Shaping an antibody to fit an ACT domain-containing protein

This site on an ACT domain-containing protein from Actinomycetes poses a problem of mixed chemistry. Its strands display small nonpolar side chains beside a tyrosine, a glutamine and an arginine, while the neighbouring loops carry hydroxyl groups, another arginine and a leucine set among acidic residues. A binder has to cover the nonpolar surface while compensating any polar group it takes away from water. All structures and binding effects described here come from structure-based prediction rather than measurement.

The target sequence is: MPPPRVMILADASRTATVIEVRAHDRPGLLWRVGQALGSCGLQVRAAQVDTLGAEAVDVFYVVDEEGLPLEDPAALAAVREEVLAALR

The starting antibody Fv is: VH: EVQLVQSGAEVKKPGESLKISCKGSGYDLTSYFISWVRQMPGKGLEWMGFIHPKRGKINYAPSFQGQVTISADKSISTAYLQWSSLKASDTAMYYCARSDAKKKHGGFDSWGQGTLVTVSS VL: DIQMTQSPSSLSASVGDRVTITCRASQSVINQLAWYQQKPGKAPKLLIYAASNLQSGVPSRFSGSGSGTDFTLTISSLQPEDFATYYCQQDLSSPLTFGQGTKVEIK

Predicted complex (target, then binder):
């Protein structure tokens, strides 16, 4: 199984931060990712949930507390690491 | 009690500038996005862009980028749409509309009454 | 850009009829779909947000369903005040886009 991957899809939306998560599909995966996003001060506006083989392929549309995308590169890096940590 | 009141109808000639307004009342302007929506005569609705008045963030639809300017003055709860040089094809009804910046799901839950802009020689 | 296609473009119906309008997105908008009603000379009015949530003050004869790419607005028993043009709109990603509209006319 490939390791979990978290990508910020920079050009996918101008109204939300779009985060793609690829990880082994397991119970509670969405909850763990949601908790990580919440700890970063982000709200999930929408999520596309899918599976490719044994791998979950989930795309999250998130916004900050004021309804805007997160654009600061350091903040985005921190979010990516927090979500990766939740996948381990 | 939420109201968006737009400036009155405009009759203009090609090449003239124009700035129309949308004044909000009955809500905290900083909690909402203000969008501008065009409706050409006999046509459907077109989203032009929005502004987040508190953060100053502006987002344009690609076809309107560089064609209009969206702005706001939060001290008077007013959003603006302006053209530096009008064209006859700008003849349309222009609506402002708000969406809740804090809701998970957007929807334009309040609309101005519209500003008719007529551009003819 | 996400294209929104409504059908039909127009329909004629009688008071009391059940009316169904469909909206198809060119790619998934998940549940980020709104429905509006517009009467001649008036601004649009929000009916449904997030595909199926009834906006406050909107009569319960209006309902929305669907997810992904296919959405439906239903009026369970058409009333005289419901003769209008209806628009769907996705609000998942910029640019926000509307369907072409469906005109509901009296038969």
């Amino acid at each position: 199984m490939p390791p979990p991957r978290v990508m910020i899809l920079a050009d996918a939306s101008r109204t939300a931060t779009v985060i793609e998560v690829r990880a082994h599909d397991r119970p509670g995966l969405l909850w763990r990712v949601g908790q990580a996003l919440g700890s970063c001060g982000l709200q999930v506006r929408a999520a596309q949930v899918d599976t490719l083989g044994a791998e979950a392929v989930d795309v999250f549309y998130v916004v900050d507390e004021e309804g805007l995308p997160l654009e600061d590169p350091a903040a985005l890096a921190a979010v990516r690491e927090e979500v990766l940590a939740a996948l381990r | 009690e939420v109201q968006l009141v737009q400036s009155g109808a405009e009759v203009k000639k090609p090449g003239e500038s124009l700035k129309i307004s949308c004044k909000g009342s009955g809500y905290d302007l900083t909690s909402y996005f203000i969008s501008w929506v065009r409706q050409m005569p006999g046509k459907g609705l077109e989203w032009m862009g929005f502004i987040h008045p508190k953060r100053g963030k502006i987002n344009y639809a690609p076809s309107f980028q560089g064609q209009v300017t969206i702005s706001a003055d939060k001290s008077i709860s007013t959003a603006y749409l302006q053209w530096s040089s009008l064209k006859a094809s700008d003849t349309a009804m222009y609506y402002c509309a708000r969406s809740d910046a804090k809701k998970k799901h957007g929807g334009f839950d309040s609309w101005g009454q519209g500003t008719l802009v007529t551009v003819s020689s | 850009d996400i294209q929104m296609t409504q059908s039909p473009s127009s329909l004629s119906a009688s008071v009391g009829d059940r009316v169904t309008i469909t909206c198809r997105a060119s790619q998934s908008v998940i549940n980020q779909l709104a429905w509006y009603q517009q009467k001649p000379g008036k601004a649009p009015k929000l009916l449904i947000y997030a595909a199926s949530n009834l906006q406050s003050g909107v009569p319960s004869r209006f309902s929305g369903s669907g997810s992904g790419t296919d959405f439906t607005l239903t009026i369970s028993s058409l009333q005289p005040e419901d003769f209008a043009t209806y628009y769907c709109q996705q609000d998942l990603s910029s640019p926000l886009t509307f369907g072409q509209g469906t005109k509901v006319e009296i038969k």

Residues are numbered sequentially along each chain, not by an antibody numbering scheme. In the starting model, heavy-chain Lys54, Arg55 and Lys57 form salt bridges with the target's acidic loop, which holds Asp64, Glu66 and Glu71. Light-chain Ile30 lies across the strands, against target Ala46, Ala47, Gln48 and Tyr61. Each mutant is compared with the parent sequence, meaning the best design up to that point.

Heavy-chain Phe33Ile, in CDR-H1, is expected to weaken binding. The phenylalanine rests against target Gly67 and Leu68, whereas the isoleucine mutant cannot be placed reliably on the target. Glycine leaves the backbone exposed, and a flat ring may cover that surface better than a shorter, branched side chain. Phe33 stays.

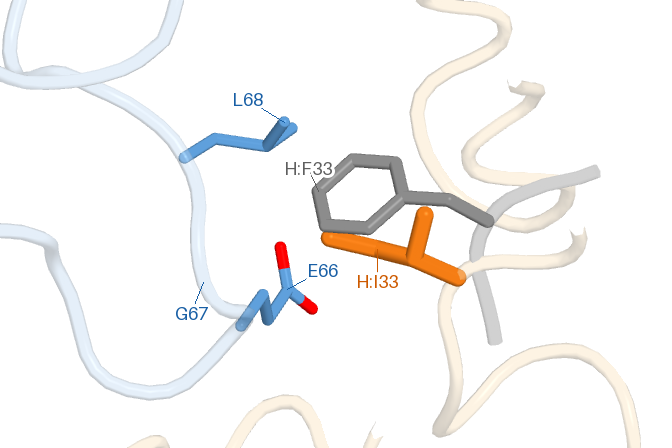
Heavy-chain Phe33Ile is shown with the old side chain in gray, the new one in orange, and target Glu66, Gly67 and Leu68 in blue. The close-ups each come from a single predicted structure, whose polar contacts are dashed; only those that persist from model to model count as bonds in the text.

For light-chain Leu92Tyr, in CDR-L3, predicted binding is far weaker than that of the parent sequence. Leucine makes a nonpolar contact with target Tyr61, and with tyrosine in its place no dependable bound arrangement emerges. The larger, rigid ring and its hydroxyl may not fit the available space. The edit is dropped.

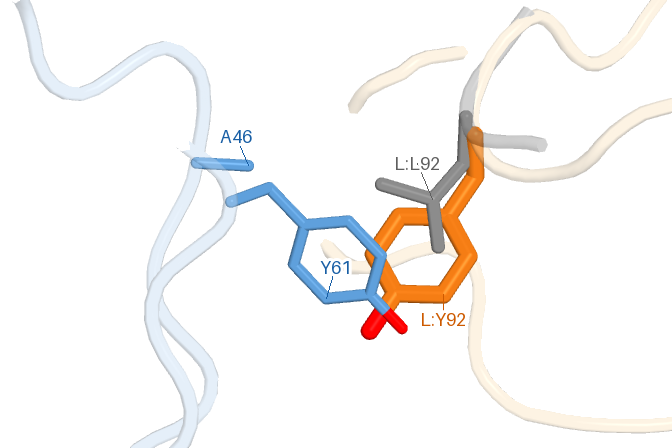
Light-chain Leu92Tyr is laid onto the parent's pose beside target Ala46 and Tyr61.

Introducing heavy-chain Lys104Pro, in CDR-H3, is predicted to leave binding about the same. Lysine only grazes target Val44 and Arg45, while proline sets its ring against Arg45. The positive charge therefore seems dispensable, but the new contact brings no clear gain, and the parent sequence keeps lysine.

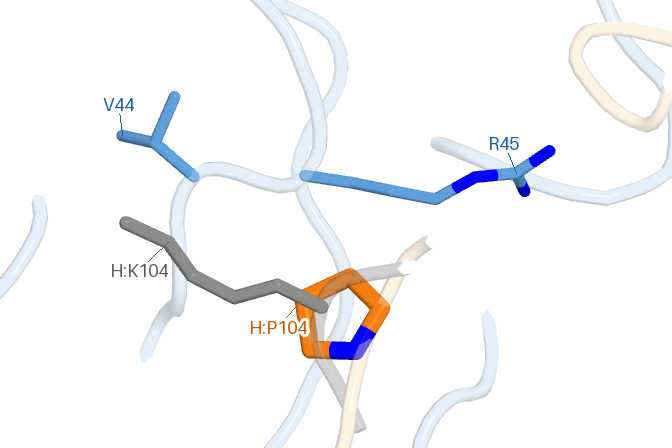
Heavy-chain Lys104Pro appears with target Val44 and Arg45.

With heavy-chain Phe33Trp, computed affinity worsens. Where phenylalanine lies against both Gly67 and Leu68 of the target, tryptophan merely brushes Gly67. Aromatic character alone is apparently not enough. Taken with the isoleucine result, this suggests that phenylalanine's particular size and shape suit the loop, and it is retained.

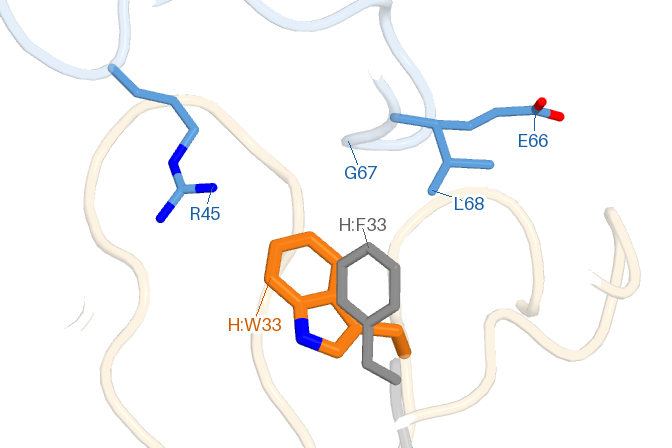
Heavy-chain Phe33Trp is drawn with target Arg45, Glu66, Gly67 and Leu68.

The prediction for light-chain Leu92Ala is a large loss in affinity. This mutant has no trustworthy placement, and a methyl group is probably too short to replace leucine's contact with target Tyr61. Since both a larger and a smaller residue fare badly, the position appears to need a close fit. Leu92 remains.

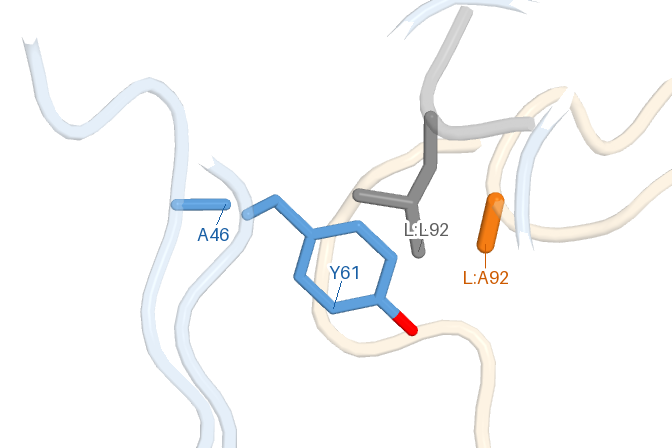
Light-chain Leu92Ala is shown with target Ala46 and Tyr61.

Light-chain Ser93Phe, in CDR-L3, is expected to leave binding essentially as is. Serine makes only glancing contact with target Thr15. Phenylalanine instead leans on target Tyr61, and the backbone of light-chain Leu92 gains a hydrogen bond to Thr15. Added contacts need not add up to a benefit, perhaps because accommodating the ring has its own cost. The edit is not kept.

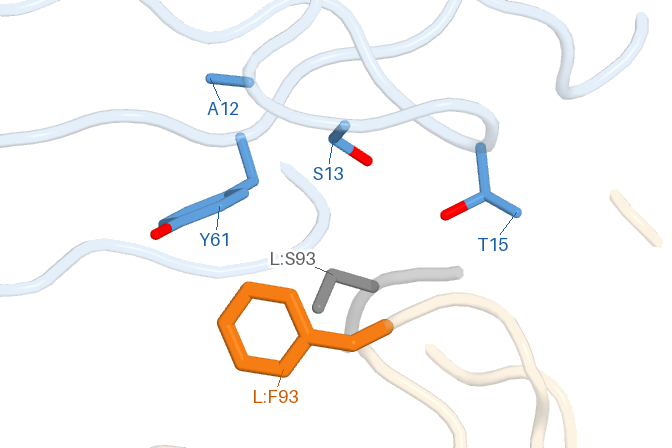
Light-chain Ser93Phe appears with target Ala12, Ser13, Thr15 and Tyr61.

For heavy-chain Ser31Gly, in CDR-H1, modelled binding is stronger than that of the parent sequence. Neither residue touches the target consistently, so the contacts do not explain the gain. Glycine allows backbone angles that other residues disfavor and might let the loop settle more comfortably, though that is conjecture. Gly31 joins the parent sequence.

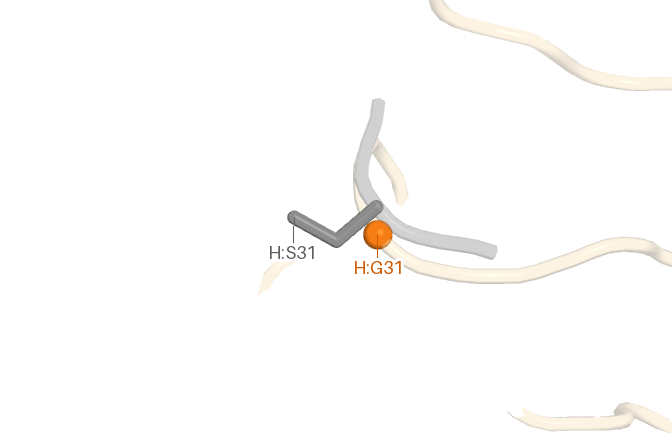
Heavy-chain Ser31Gly is shown with no target residue near enough to draw.

Introducing light-chain Gln32Met, in CDR-L1, is predicted to strengthen binding. Both side chains sit against target Ala46, but methionine replaces a polar amide with a flexible, largely nonpolar thioether, plausibly a better partner for alanine's methyl group. The backbone of light-chain Asp91 also gains a hydrogen bond to target Arg45, so part of the benefit may be indirect. Met32 is carried forward.

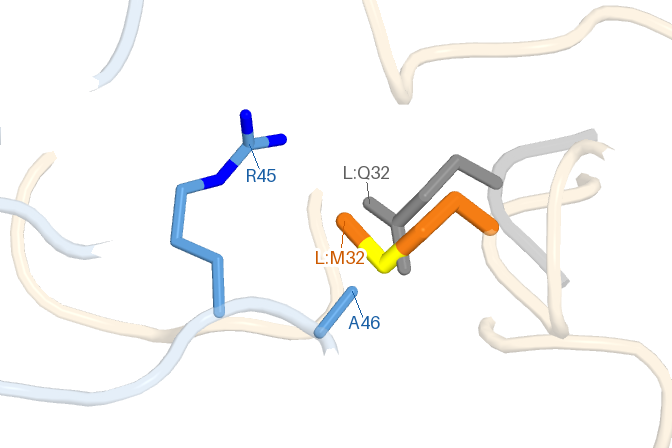
Light-chain Gln32Met is drawn with target Arg45 and Ala46.

With heavy-chain Lys104Glu, predicted affinity falls. In the current parent sequence, lysine lies against target Val44 and Arg45, but glutamate holds no lasting contact, despite the apparent opportunity to pair with arginine. Because uncharged proline is tolerated, the likelier cause is the lost packing or the added negative charge, rather than removal of the positive one. The edit is discarded.

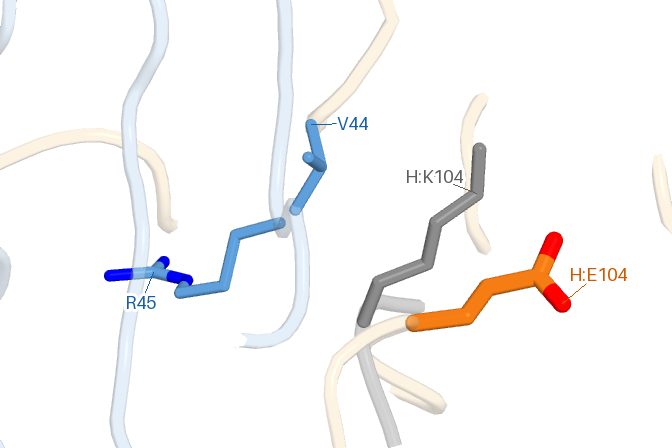
Heavy-chain Lys104Glu is shown with target Val44 and Arg45.

The outlook for light-chain Asp91Tyr, in CDR-L3, is a large loss in computed affinity. Aspartate hydrogen-bonds to target Arg45 through its backbone, and the tyrosine mutant yields no convincing complex. A backbone contact does not make a side chain freely replaceable: here the aspartate may help shape the loop, or the ring may crowd its neighbours. Asp91 stays.

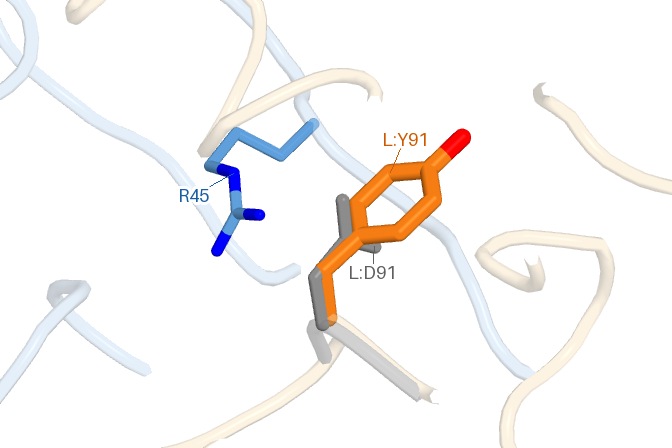
Light-chain Asp91Tyr is superimposed on the parent's pose beside target Arg45.

Light-chain Met32Tyr is expected to weaken binding greatly. Methionine fits against target Ala46, while the mutant's position on the target is uncertain. Glutamine and methionine are both slender and flexible, which suggests that this space accepts a side chain that can bend but has little room for a broad ring. Methionine is retained.

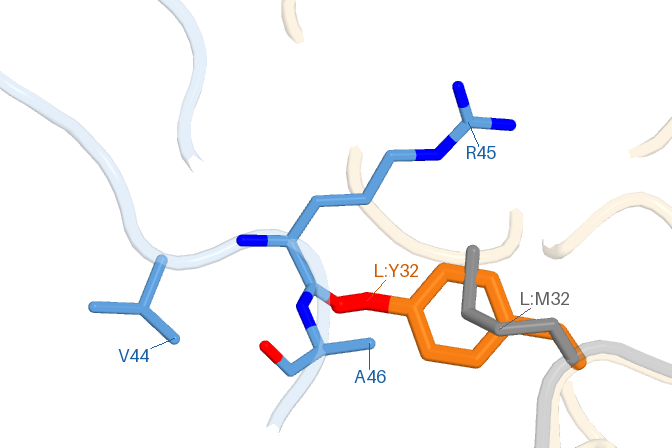
Light-chain Met32Tyr appears with target Val44, Arg45 and Ala46.

For light-chain Ser28Arg, in CDR-L1, predicted binding is on par with that of the parent sequence. Serine's hydrogen bond to target Gln48 gives way to packing against that residue and a salt bridge with target Asp50. The trade seems roughly even, perhaps because the ion pair must pay for displacing water and restraining a long side chain. Serine remains.

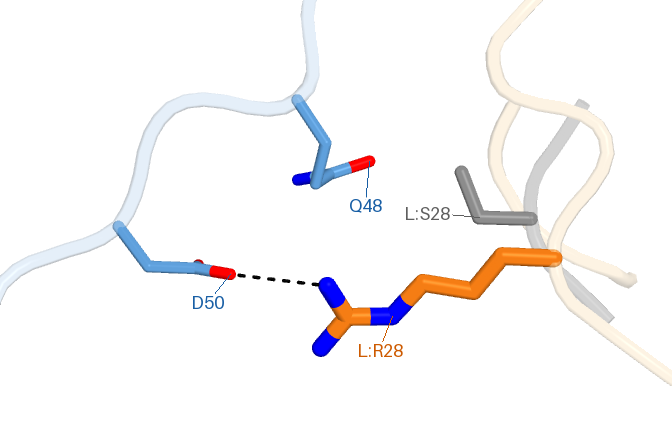
Light-chain Ser28Arg is drawn with target Gln48 and Asp50.

Introducing heavy-chain Lys104Gln leaves modelled binding about where it is. Of lysine's contacts with target Val44 and Arg45, glutamine preserves the one with Arg45. Proline also touches that arginine and glutamate does not, supporting the idea that this contact matters more than a positive charge. The parent sequence is unchanged.

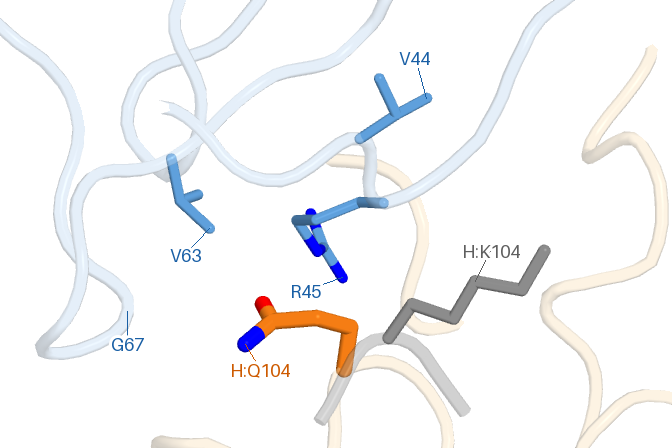
Heavy-chain Lys104Gln is shown with target Val44, Arg45, Val63 and Gly67.

With light-chain Ser94Leu, in CDR-L3, computed affinity drops sharply. Serine scarcely reaches target Thr15, and leucine makes fuller contact with it. However, the antibody shifts on the target, and heavy-chain Asn59 loses its hydrogen bond to the backbone of target Arg14. The extra bulk probably gains a local contact at the expense of the overall fit, and the edit is dropped.

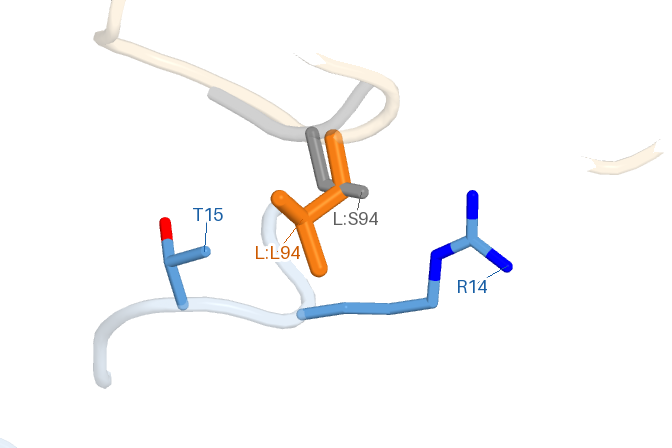
Light-chain Ser94Leu appears with target Arg14 and Thr15.

The prediction for light-chain Ser93Asp is a gain in affinity. In place of serine's faint contact with target Thr15, aspartate nestles against target Ser13 and forms hydrogen bonds to Ser13, Thr15 and the backbone of Arg14 and Thr15. A carboxylate readily accepts hydrogen bonds from hydroxyls and backbone NH groups, which may explain why it helps where phenylalanine makes little difference. Asp93 is kept.

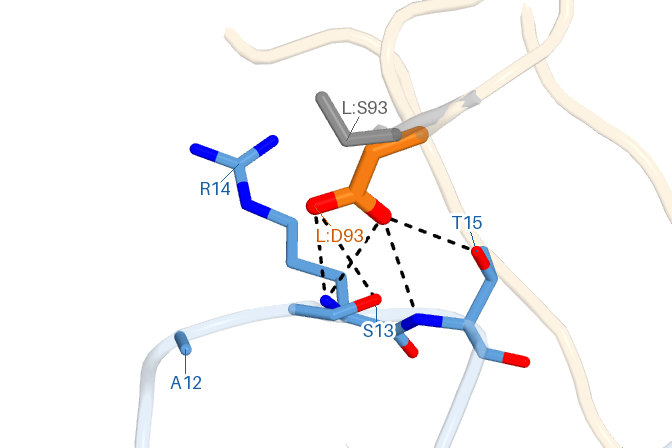
Light-chain Ser93Asp is drawn with target Ala12, Ser13, Arg14 and Thr15.

The best design overall combines heavy-chain Ser31Gly with light-chain Gln32Met and Ser93Asp. It is predicted to bind far better than the starting antibody, and its interface is modelled with confidence.

Its sequence is: VH: EVQLVQSGAEVKKPGESLKISCKGSGYDLTGYFISWVRQMPGKGLEWMGFIHPKRGKINYAPSFQGQVTISADKSISTAYLQWSSLKASDTAMYYCARSDAKKKHGGFDSWGQGTLVTVSS VL: DIQMTQSPSSLSASVGDRVTITCRASQSVINMLAWYQQKPGKAPKLLIYAASNLQSGVPSRFSGSGSGTDFTLTISSLQPEDFATYYCQQDLDSPLTFGQGTKVEIK

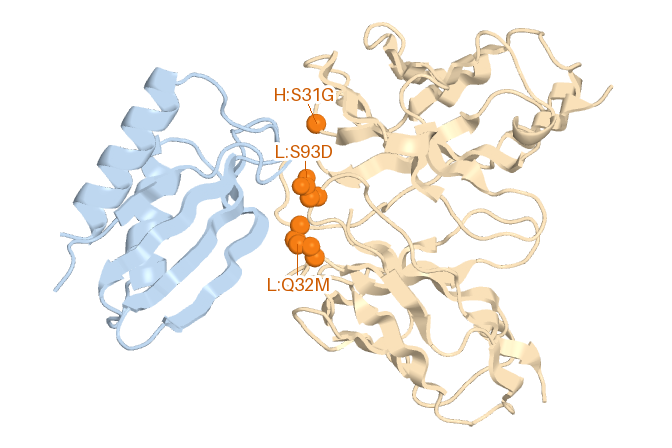
The whole final complex shows the target in pale blue and the antibody in pale orange, with side chains that differ from the start as orange spheres.

At the target's acidic loop, the predictions favor heavy-chain Phe33 against target Leu68, with neither isoleucine nor tryptophan an adequate substitute. Heavy-chain Lys54, Arg55 and Lys57 supply complementary charge, and His52 hydrogen-bonds to the backbone of target Glu66, although no mutant tests these positions.

Along the strands, the predictions favor medium-sized nonpolar side chains: light-chain Met32 on target Ala46 and light-chain Leu92 on target Tyr61, beside the untested light-chain Ile30. Target Arg45 is met by the backbone of light-chain Asp91 and by heavy-chain position 104, where lysine, proline or glutamine serves but glutamate does worse. Light-chain position 28 accepts serine or arginine.

At the target loop from Ser13 to Thr15, the predictions favor aspartate as a hydrogen-bond acceptor at light-chain position 93, next to a small serine at 94. Heavy-chain Phe50 rests on target Thr15, and in the final model light-chain Asp1 pairs with target Arg14. Glycine is preferred at heavy-chain position 31 despite making no steady contact. The edits most worth avoiding, given their large predicted losses, all lie in the light chain: tyrosine at 32, 91 or 92, alanine at 92, and leucine at 94.